# Designing a minibinder for ribonuclease VapC

The target is the bacterial ribonuclease VapC: MDTSVWLEFLKAGKASVRAEMNLLRSRGEVAMVGVVMAELLQGAQSQQELEQLTDWLTALPYLAETEETWARAGNLSFQLRRRGAAGSLLDLLIAALAIEHGCEVYTADEHFRRIPGVKLYKAGG

The starting binder: SSDDYLSQFVAAASRVLRRSGGKPSREEVDEIFELGLDLIENSDLSEREERIIIILALIAEQAAQ

Predicted complex (target, then binder):
């Protein structure tokens, strides 16, 4: 199975991170999305860091948002709100892209567990 | 400063990629991964710094294919 893994990553235990990295190396392609790229770039602490990160991050396959993506994110937000489980719209954009492309989301963020249709990359440790 | 680790990692990984013409050897990718894991395991990195190290290591892996 050809699986692309998104990195919306929150800190895990240090031993757990090693196992997770080894599994990610063996599985398949990683793709970038605009929200994650923007988040990483906005935190740069120098022009040199910004330029270096931009060069690296733009080397990944990129999953572009469309009107359909935004509509899907809005629908997800509406559905979750009806269940009292509203989340960040930015997280729902990431989820919408993963659903559209049949990709798994790599994250420790429990918000993604509640999003219907999202496949989570689960490292066994 | 506390940012020295990330800058050092980015510089090291970039040197490997440049030296290899964008296609690092398996051994070079393994070196990048072990450096990144060592930093994550033994340094007090922010969540952002950890994400960047992980992502860059995976980019190097994909480039070696």
């Amino acid at each position: 199975m050809d699986t692309s893994v998104w990195l919306e990553f929150l800190k895990a235990g240090k031993a757990s991170v090693r196992a997770e990295m080894n599994l990610l190396r063996s599985r398949g392609e990683v793709a970038m999305v605009g929200v994650v790229m923007a988040e990483l770039l906005q935190g740069a602490q120098s022009q040199q860091e910004l330029e270096q990160l931009t060069d690296w991050l733009t080397a990944l396959p990129y999953l572009a948002e469309t009107e359909e993506t935004w509509a899907r994110a809005g629908n997800l937000s509406f559905q979750l709100r009806r269940r009292g489980a509203a989340g960040s719209l930015l997280d729902l954009l990431i989820a919408a892209l993963a659903i559209e492309h049949g990709c798994e989301v790599y994250t420790a963020d429990e918000h993604f567990r509640r999003i219907p249709g999202v496949k989570l990359y689960k490292a066994g440790g | 400063s506390s940012d020295d680790y990330l800058s050092q990692f980015v510089a090291a990984a970039s040197r490997v990629l440049r030296r290899s013409g964008g296609k690092p050897s398996r051994e070079e990718v393994d070196e990048i991964f072990e450096l990144g894991l060592d930093l994550i395991e033994n340094s007090d990195l922010s969540e952002r710094e950890e994400r960047i190290i992980i992502i860059l290591a995976l980019i190097a892996e994909q480039a070696a294919q």

All structures and binding effects described here were computed, not measured.

## 1. A13M, I54M and I55L

In the starting binder, Ala13 on helix 1 touched the target's Trp56, while Ile54 and Ile55 on helix 3 met its Met21 and Leu7. Replacing all three was predicted to impair binding. Met13 kept its partner, Met54 added VapC's Phe9 and Val17, and Leu55 switched to its Trp6. The binder's Ser14 lost a hydrogen bond to Trp56, and its Arg51 and Ile59 lost packing contacts, possibly outweighing the gains.

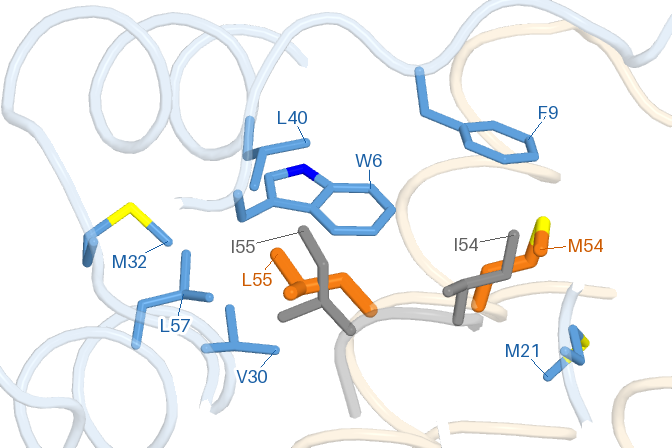
I54M and I55L near VapC's Trp6, Phe9 and Met21, with old side chains gray, new ones orange and target residues blue. In every panel, a dashed line is a polar contact in that particular model; only those that persist from model to model count as bonds in the text.

## 2. F33W and S43P

Binder Phe33, on helix 2, lay against VapC's Met21 and Arg25, and Ser43, in the following loop, made a backbone hydrogen bond to its Lys14. The calculation disfavored this pair of changes. Trp33 kept both contacts and added a hydrogen bond to the target's Asn22, but Pro43 only grazed Lys14. Proline lacks a backbone NH and restricts the chain, which may have unsettled the loop.

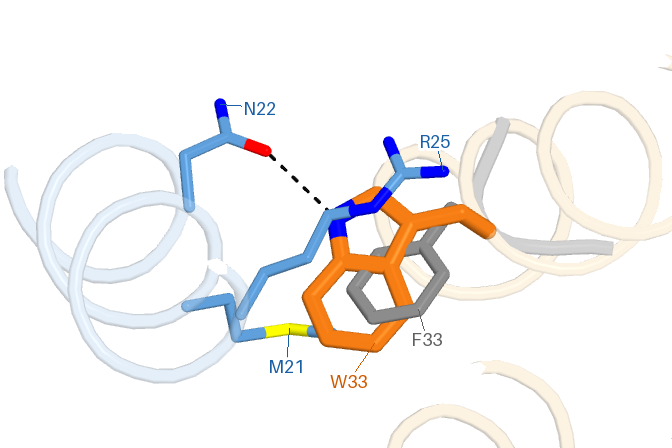
F33W beside the target's Met21, Asn22 and Arg25.

## 3. I54M, A57M and Q62K

On binder helix 3, Ile54 touched VapC's Met21 and Ala57 just brushed it. Gln62 met the target's Glu29 and Val30, hydrogen-bonding to the latter's backbone. Together, the changes were expected to hurt. Both methionines contacted Met21, and Met54 also reached VapC's Leu10, but Lys62 moved to its Pro61. The extra packing may not have made up for the glutamine's lost contacts.

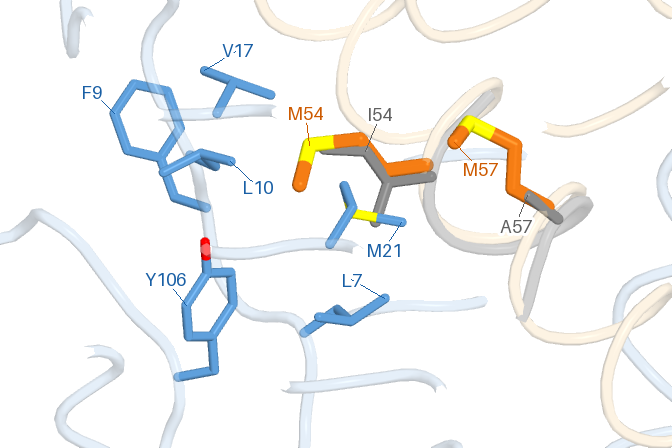
I54M and A57M near the target's Leu10 and Met21.

## 4. A13N and S43Q

The binder's Ala13 sat against VapC's Trp56, and its Ser43 was hydrogen-bonded to Lys14 of the target. Larger polar residues at both sites were predicted to impair binding. Both interactions survived, so the contacts offer no explanation. Asparagine is less comfortable in a helix than alanine, which could have contributed.

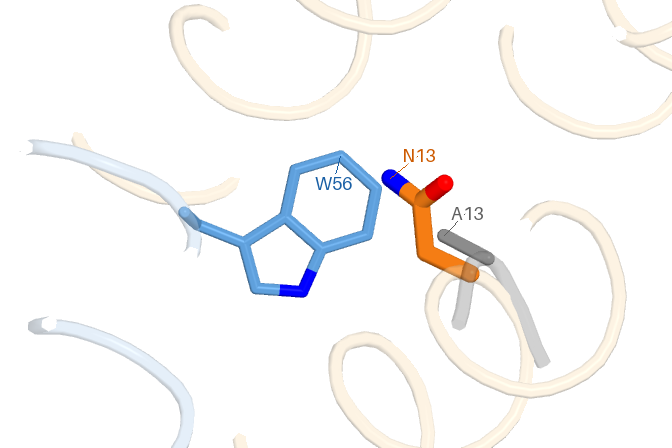
A13N next to the target's Trp56.

## 5. F33M and S43D

This candidate replaced the binder's Phe33, which covered VapC's Met21 and Arg25, and Ser43, its link to the target's Lys14. It was disfavored by the calculation. Met33 retained both partners, whereas Asp43 had no lasting hold on VapC, despite a charge that might suit a lysine. Either the loop change or the loss of the aromatic ring could have been responsible.

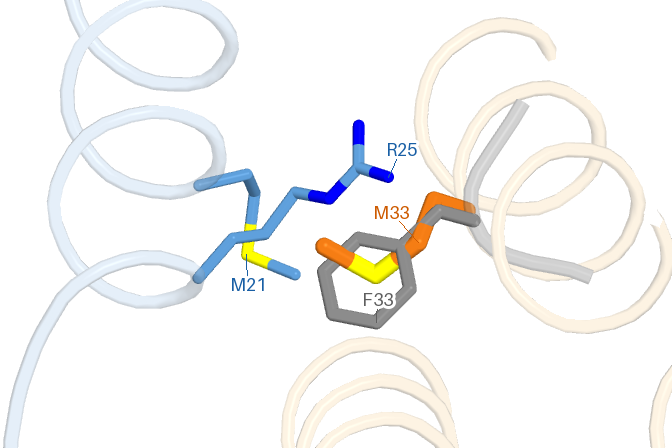
F33M with the target's Met21 and Arg25.

## 6. V10G and E41D

Val10 on binder helix 1 touched the target's Gln52, and Glu41 on helix 2 formed a salt bridge with its Arg18. Shortening both was expected to hurt. Asp41 preserved the bridge, but Gly10 merely skimmed VapC's Trp56. The binder's Tyr5 and Leu6 picked up the target's Glu49, while its Ala13 and Ile59 let go of Trp56. Glycine, flexible and without a side chain, may have let helix 1 shift.

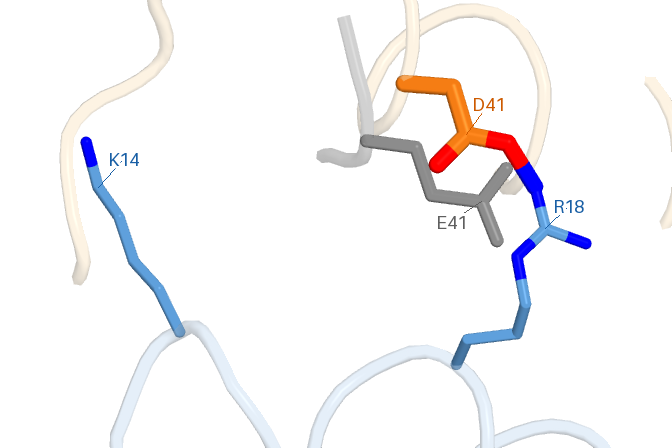
E41D near the target's Lys14 and Arg18.

## 7. F33V, R51D and I59V

Binder Arg51, on helix 3, formed salt bridges with VapC's Glu8 and Glu39 and leaned on its Phe9 and Leu40. Phe33 contacted the target's Met21 and Arg25, and Ile59 its Trp56 and Leu60. The three changes were predicted to impair binding. Val59 kept its partners, but Val33 lost Met21 and Asp51 retained only Phe9. A negative charge near the target's glutamates plausibly added repulsion to the reduced packing.

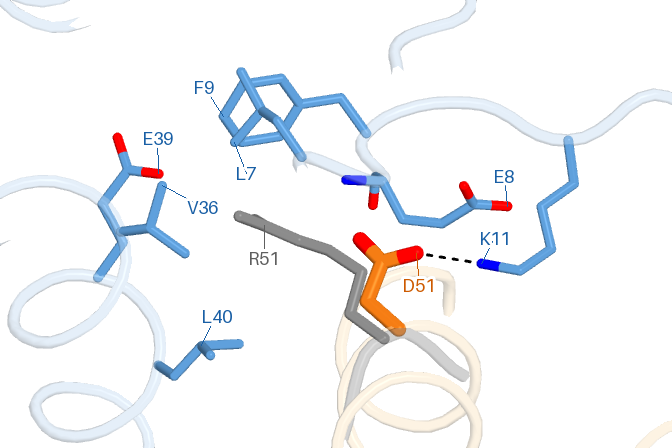
R51D among the target's Glu8, Phe9, Glu39 and Leu40.

## 8. V10Y, S43H and I54Y

Rings replaced the binder's Val10, Ser43 and Ile54, which had contacted VapC's Gln52, Lys14 and Met21, respectively. The calculation disfavored the result. Tyr10 added packing and a hydrogen bond with the target's Trp56, and Tyr54 spread to its Trp6, Phe9 and Val17, while His43 disengaged. Broader contact was not enough, perhaps because the loop suffered or the bulky rings fitted awkwardly.

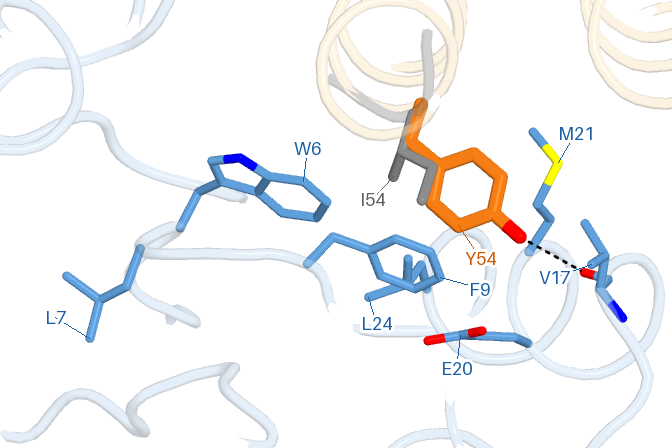
I54Y near the target's Trp6, Phe9, Val17 and Met21.

## 9. V10M, A13M and E47D

On binder helix 1, Val10 met VapC's Gln52 and Ala13 its Trp56; on helix 3, Glu47 rested against the target's Phe9. This combination was predicted to improve binding, and it became the baseline. Met10 stretched across VapC's Glu49, Gln52, Leu53 and Trp56, and Met13 stayed on Trp56. Asp47 only brushed the target's Lys11, and binder Ser14 traded its hydrogen bond to Trp56 for packing. Long, flexible, nonpolar side chains probably covered this target helix better, though no change was tested alone.

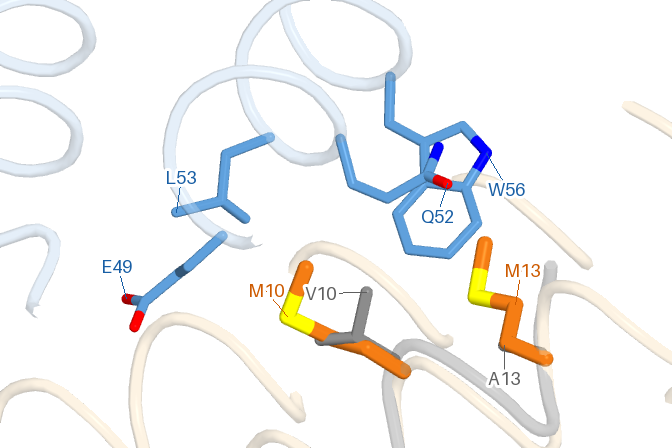
V10M and A13M along the target's Glu49, Gln52, Leu53 and Trp56.

## 10. M10Y, L17P and I59L

The baseline's Met10, Leu17 and Ile59 all touched VapC's Trp56, with Met10 also spanning its Glu49, Gln52 and Leu53, and Ile59 its Leu57 and Leu60. Changing them was expected to make little difference, so the baseline stayed. Tyr10 lost Gln52 but hydrogen-bonded to Glu49, Leu59 swapped Leu57 for the target's Ala59, and Pro17 fell out of contact. Gains and losses may have canceled.

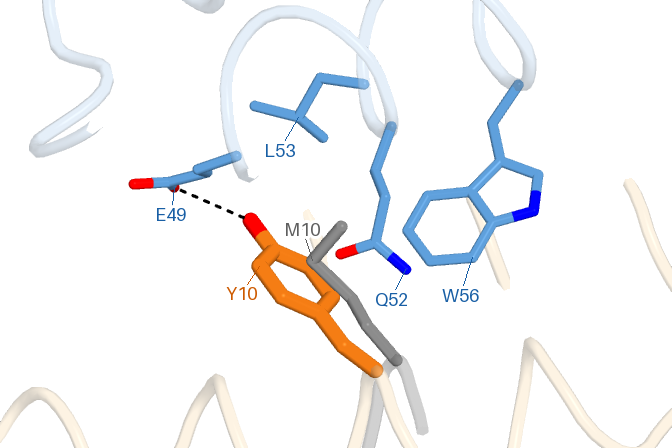
M10Y beside the target's Glu49, Gln52, Leu53 and Trp56.

## 11. E41L, R51A and I54L

Binder Glu41 and Arg51 formed salt bridges with VapC's Arg18 and Glu39, respectively. Arg51 also lay against the target's Glu8, Phe9 and Leu40, and Ile54 against its Met21. The calculation neither favored nor disfavored the changes, and they were not kept. Leu41 found VapC's Lys14 and Val17, Leu54 held Met21, and Ala51 made only faint contact. Both bridges thus appeared dispensable here, perhaps offset by new nonpolar packing.

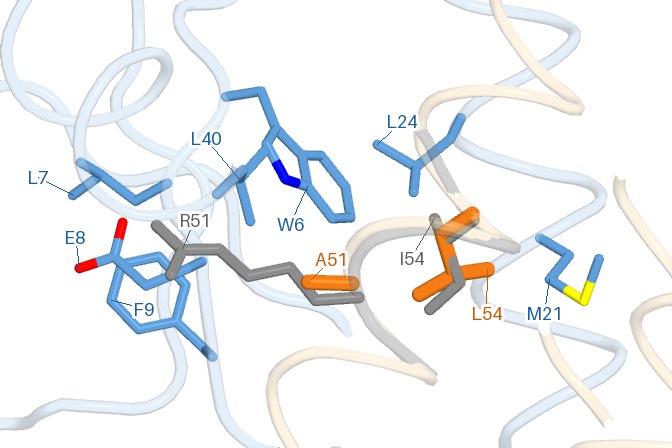
R51A and I54L near the target's Phe9, Met21 and Leu40.

## 12. D30E, L56F and E61D

The binder's Asp30 and Glu61 both paired with VapC's Arg25, and its Leu56 touched the target's Trp56. These changes were predicted to impair binding severely. Both salt bridges persisted, and Phe56 added VapC's Leu53 and Leu57, but binder Met10 lost the target's Glu49 and binder Ile55 lost its Leu7. The ring may have crowded the interface, although the contacts hardly account for so large a drop.

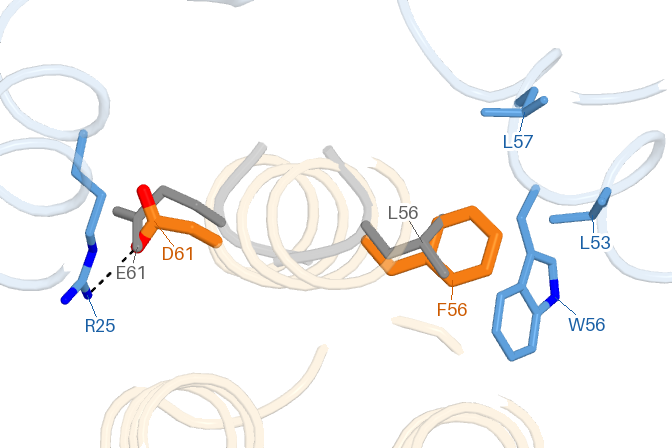
L56F and E61D with the target's Arg25, Leu53, Trp56 and Leu57.

## 13. I55L and I59V

A turn apart on binder helix 3, Ile55 contacted VapC's Leu7, and Ile59 its Trp56, Leu57 and Leu60. The calculation favored this pair, which was carried forward into a new baseline. Leu55 took over Leu57 and Val59 kept only Leu60. Binder Arg48 gained packing with the target's Leu40, while Gln62 lost its hydrogen bond. Each change had appeared in an earlier disfavored candidate, so context seemed to matter: the smaller valine may have made room for the leucine.

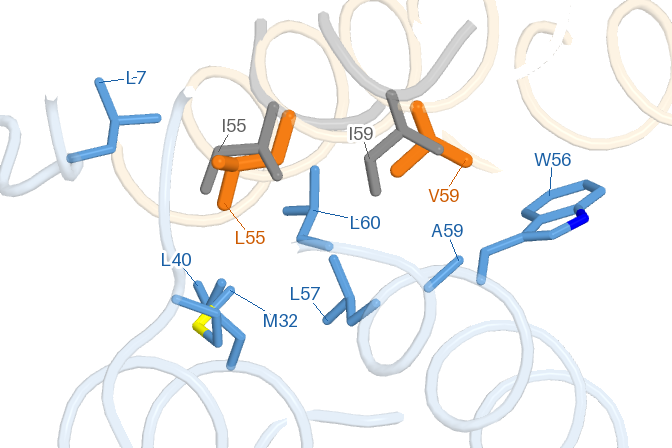
I55L and I59V near the target's Leu7, Trp56, Leu57 and Leu60.

## 14. F33W and R51L

Binder Phe33 still covered VapC's Met21 and Arg25, while Arg51 touched its Phe9 and Leu40 and paired with its Glu39. Predicted binding stayed about level with these changes, and the baseline stood. Trp33 kept the same partners, and Leu51 gave up the salt bridge but lay against the target's Glu8, Phe9 and Leu40. Leucine could apparently stand in for the nonpolar stem of arginine.

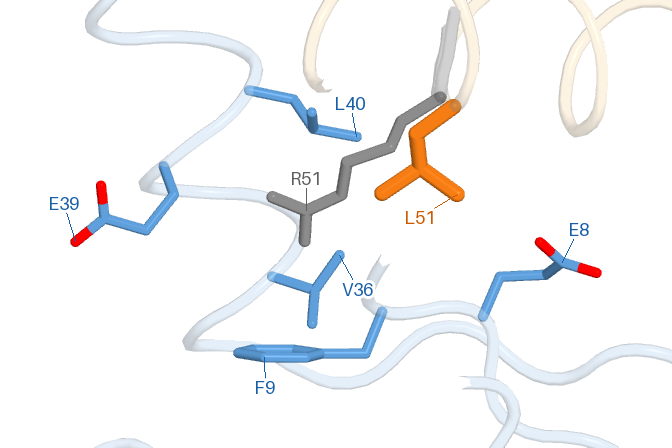
R51L among the target's Glu8, Phe9, Glu39 and Leu40.

## 15. E34Y, R51M and L55I

Glu34 on binder helix 2 formed a salt bridge with VapC's Arg18. Arg51 engaged the target's Phe9, Glu39 and Leu40, and Leu55 its Leu57. The candidate was expected to hurt binding. Tyr34 found no stable partner, Met51 kept only Phe9 and Leu40, and Ile55 returned to VapC's Leu7. Since other uncharged residues had been tolerated at 51, the lost Glu34 bridge and the reversal at 55 were the likelier causes.

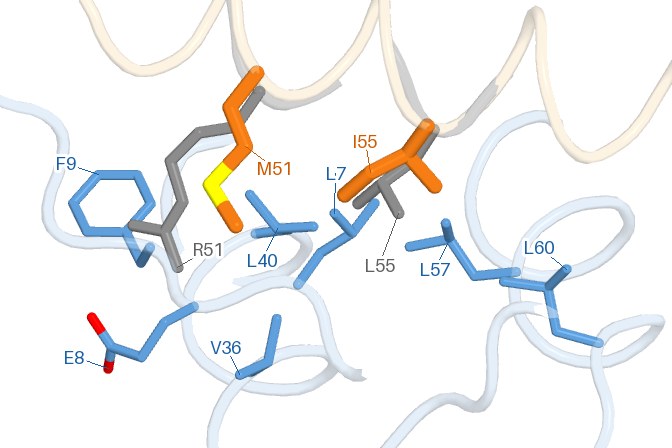
R51M and L55I near the target's Leu7, Phe9, Leu40 and Leu57.

## 16. A11D and I54M

Ala11 on binder helix 1 had no consistent contact with VapC, whereas Ile54 touched its Phe9 and Met21. The changes were expected neither to help nor to hurt, and were left behind. Asp11 remained clear of the target, Met54 additionally reached its Tyr106, and binder Arg51 gained a hydrogen bond to the Phe9 backbone. Isoleucine seemed already to supply the useful packing at this site.

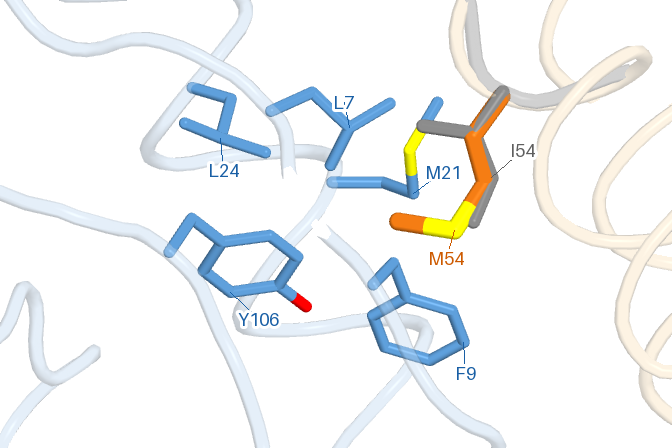
I54M with the target's Phe9, Met21 and Tyr106.

## 17. E50Q, R51L and Q62K

Along binder helix 3, Glu50 had no regular partner, Arg51 met VapC's Phe9, Glu39 and Leu40, and Gln62 only skimmed its Ala59, Leu60 and Pro61. The calculation showed no real preference, leaving the baseline in place. Gln50 reached the target's Lys11, Leu51 kept Phe9 and Leu40, and Lys62 stayed marginal. With its hydrogen bond already gone, position 62 probably had little to lose.

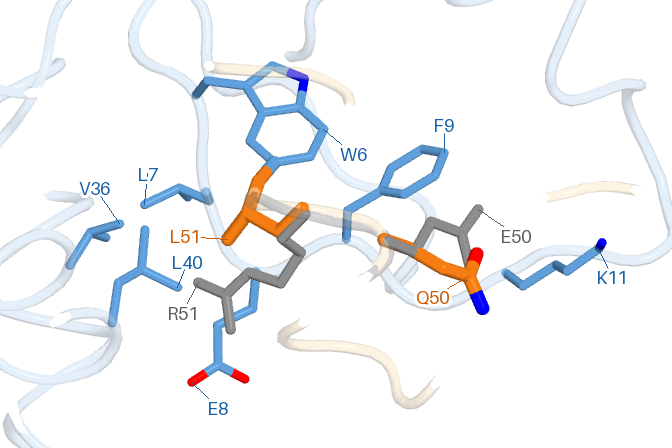
R51L and E50Q near the target's Phe9, Lys11 and Leu40.

## What the predictions favor

The best design was candidate 13, carrying V10M, A13M, E47D, I55L and I59V. It was predicted to bind far better than the starting binder, with a confidently modelled interface.

Its sequence: SSDDYLSQFMAAMSRVLRRSGGKPSREEVDEIFELGLDLIENSDLSDREERIIILLALVAEQAAQ

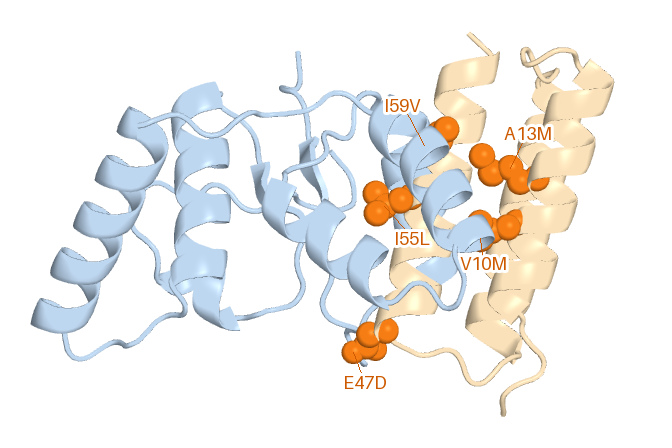
The final complex, with VapC pale blue, the binder pale orange and side chains that differ from the start as orange spheres.

The predictions favored nonpolar coverage around VapC's Trp56, supplied by binder Met10, Met13, Leu17 and Leu56, with Leu55 and Val59 against the target's Leu57 and Leu60. Binder Phe33, Leu37 and Ile54 covered the target's Met21, and Ile52 and Leu58 added further aliphatic packing. Position 33 also accepted tryptophan, and 54 leucine or methionine.

Charge matching accompanied this packing: binder Asp30 and Glu61 faced VapC's Arg25, Glu34 and Glu41 its Arg18, and Arg48 its Glu49. Not every salt bridge seemed necessary, since position 41 tolerated leucine and position 51 leucine or alanine.

Because changes came in groups, the cautions are tentative. The predictions argued against glycine at binder position 10, aspartate at 51, replacing Ser43 or Glu34, and above all the combination of D30E, L56F and E61D. Moderately sized nonpolar side chains that fitted together generally fared better than bulky rings that simply touched more of the target.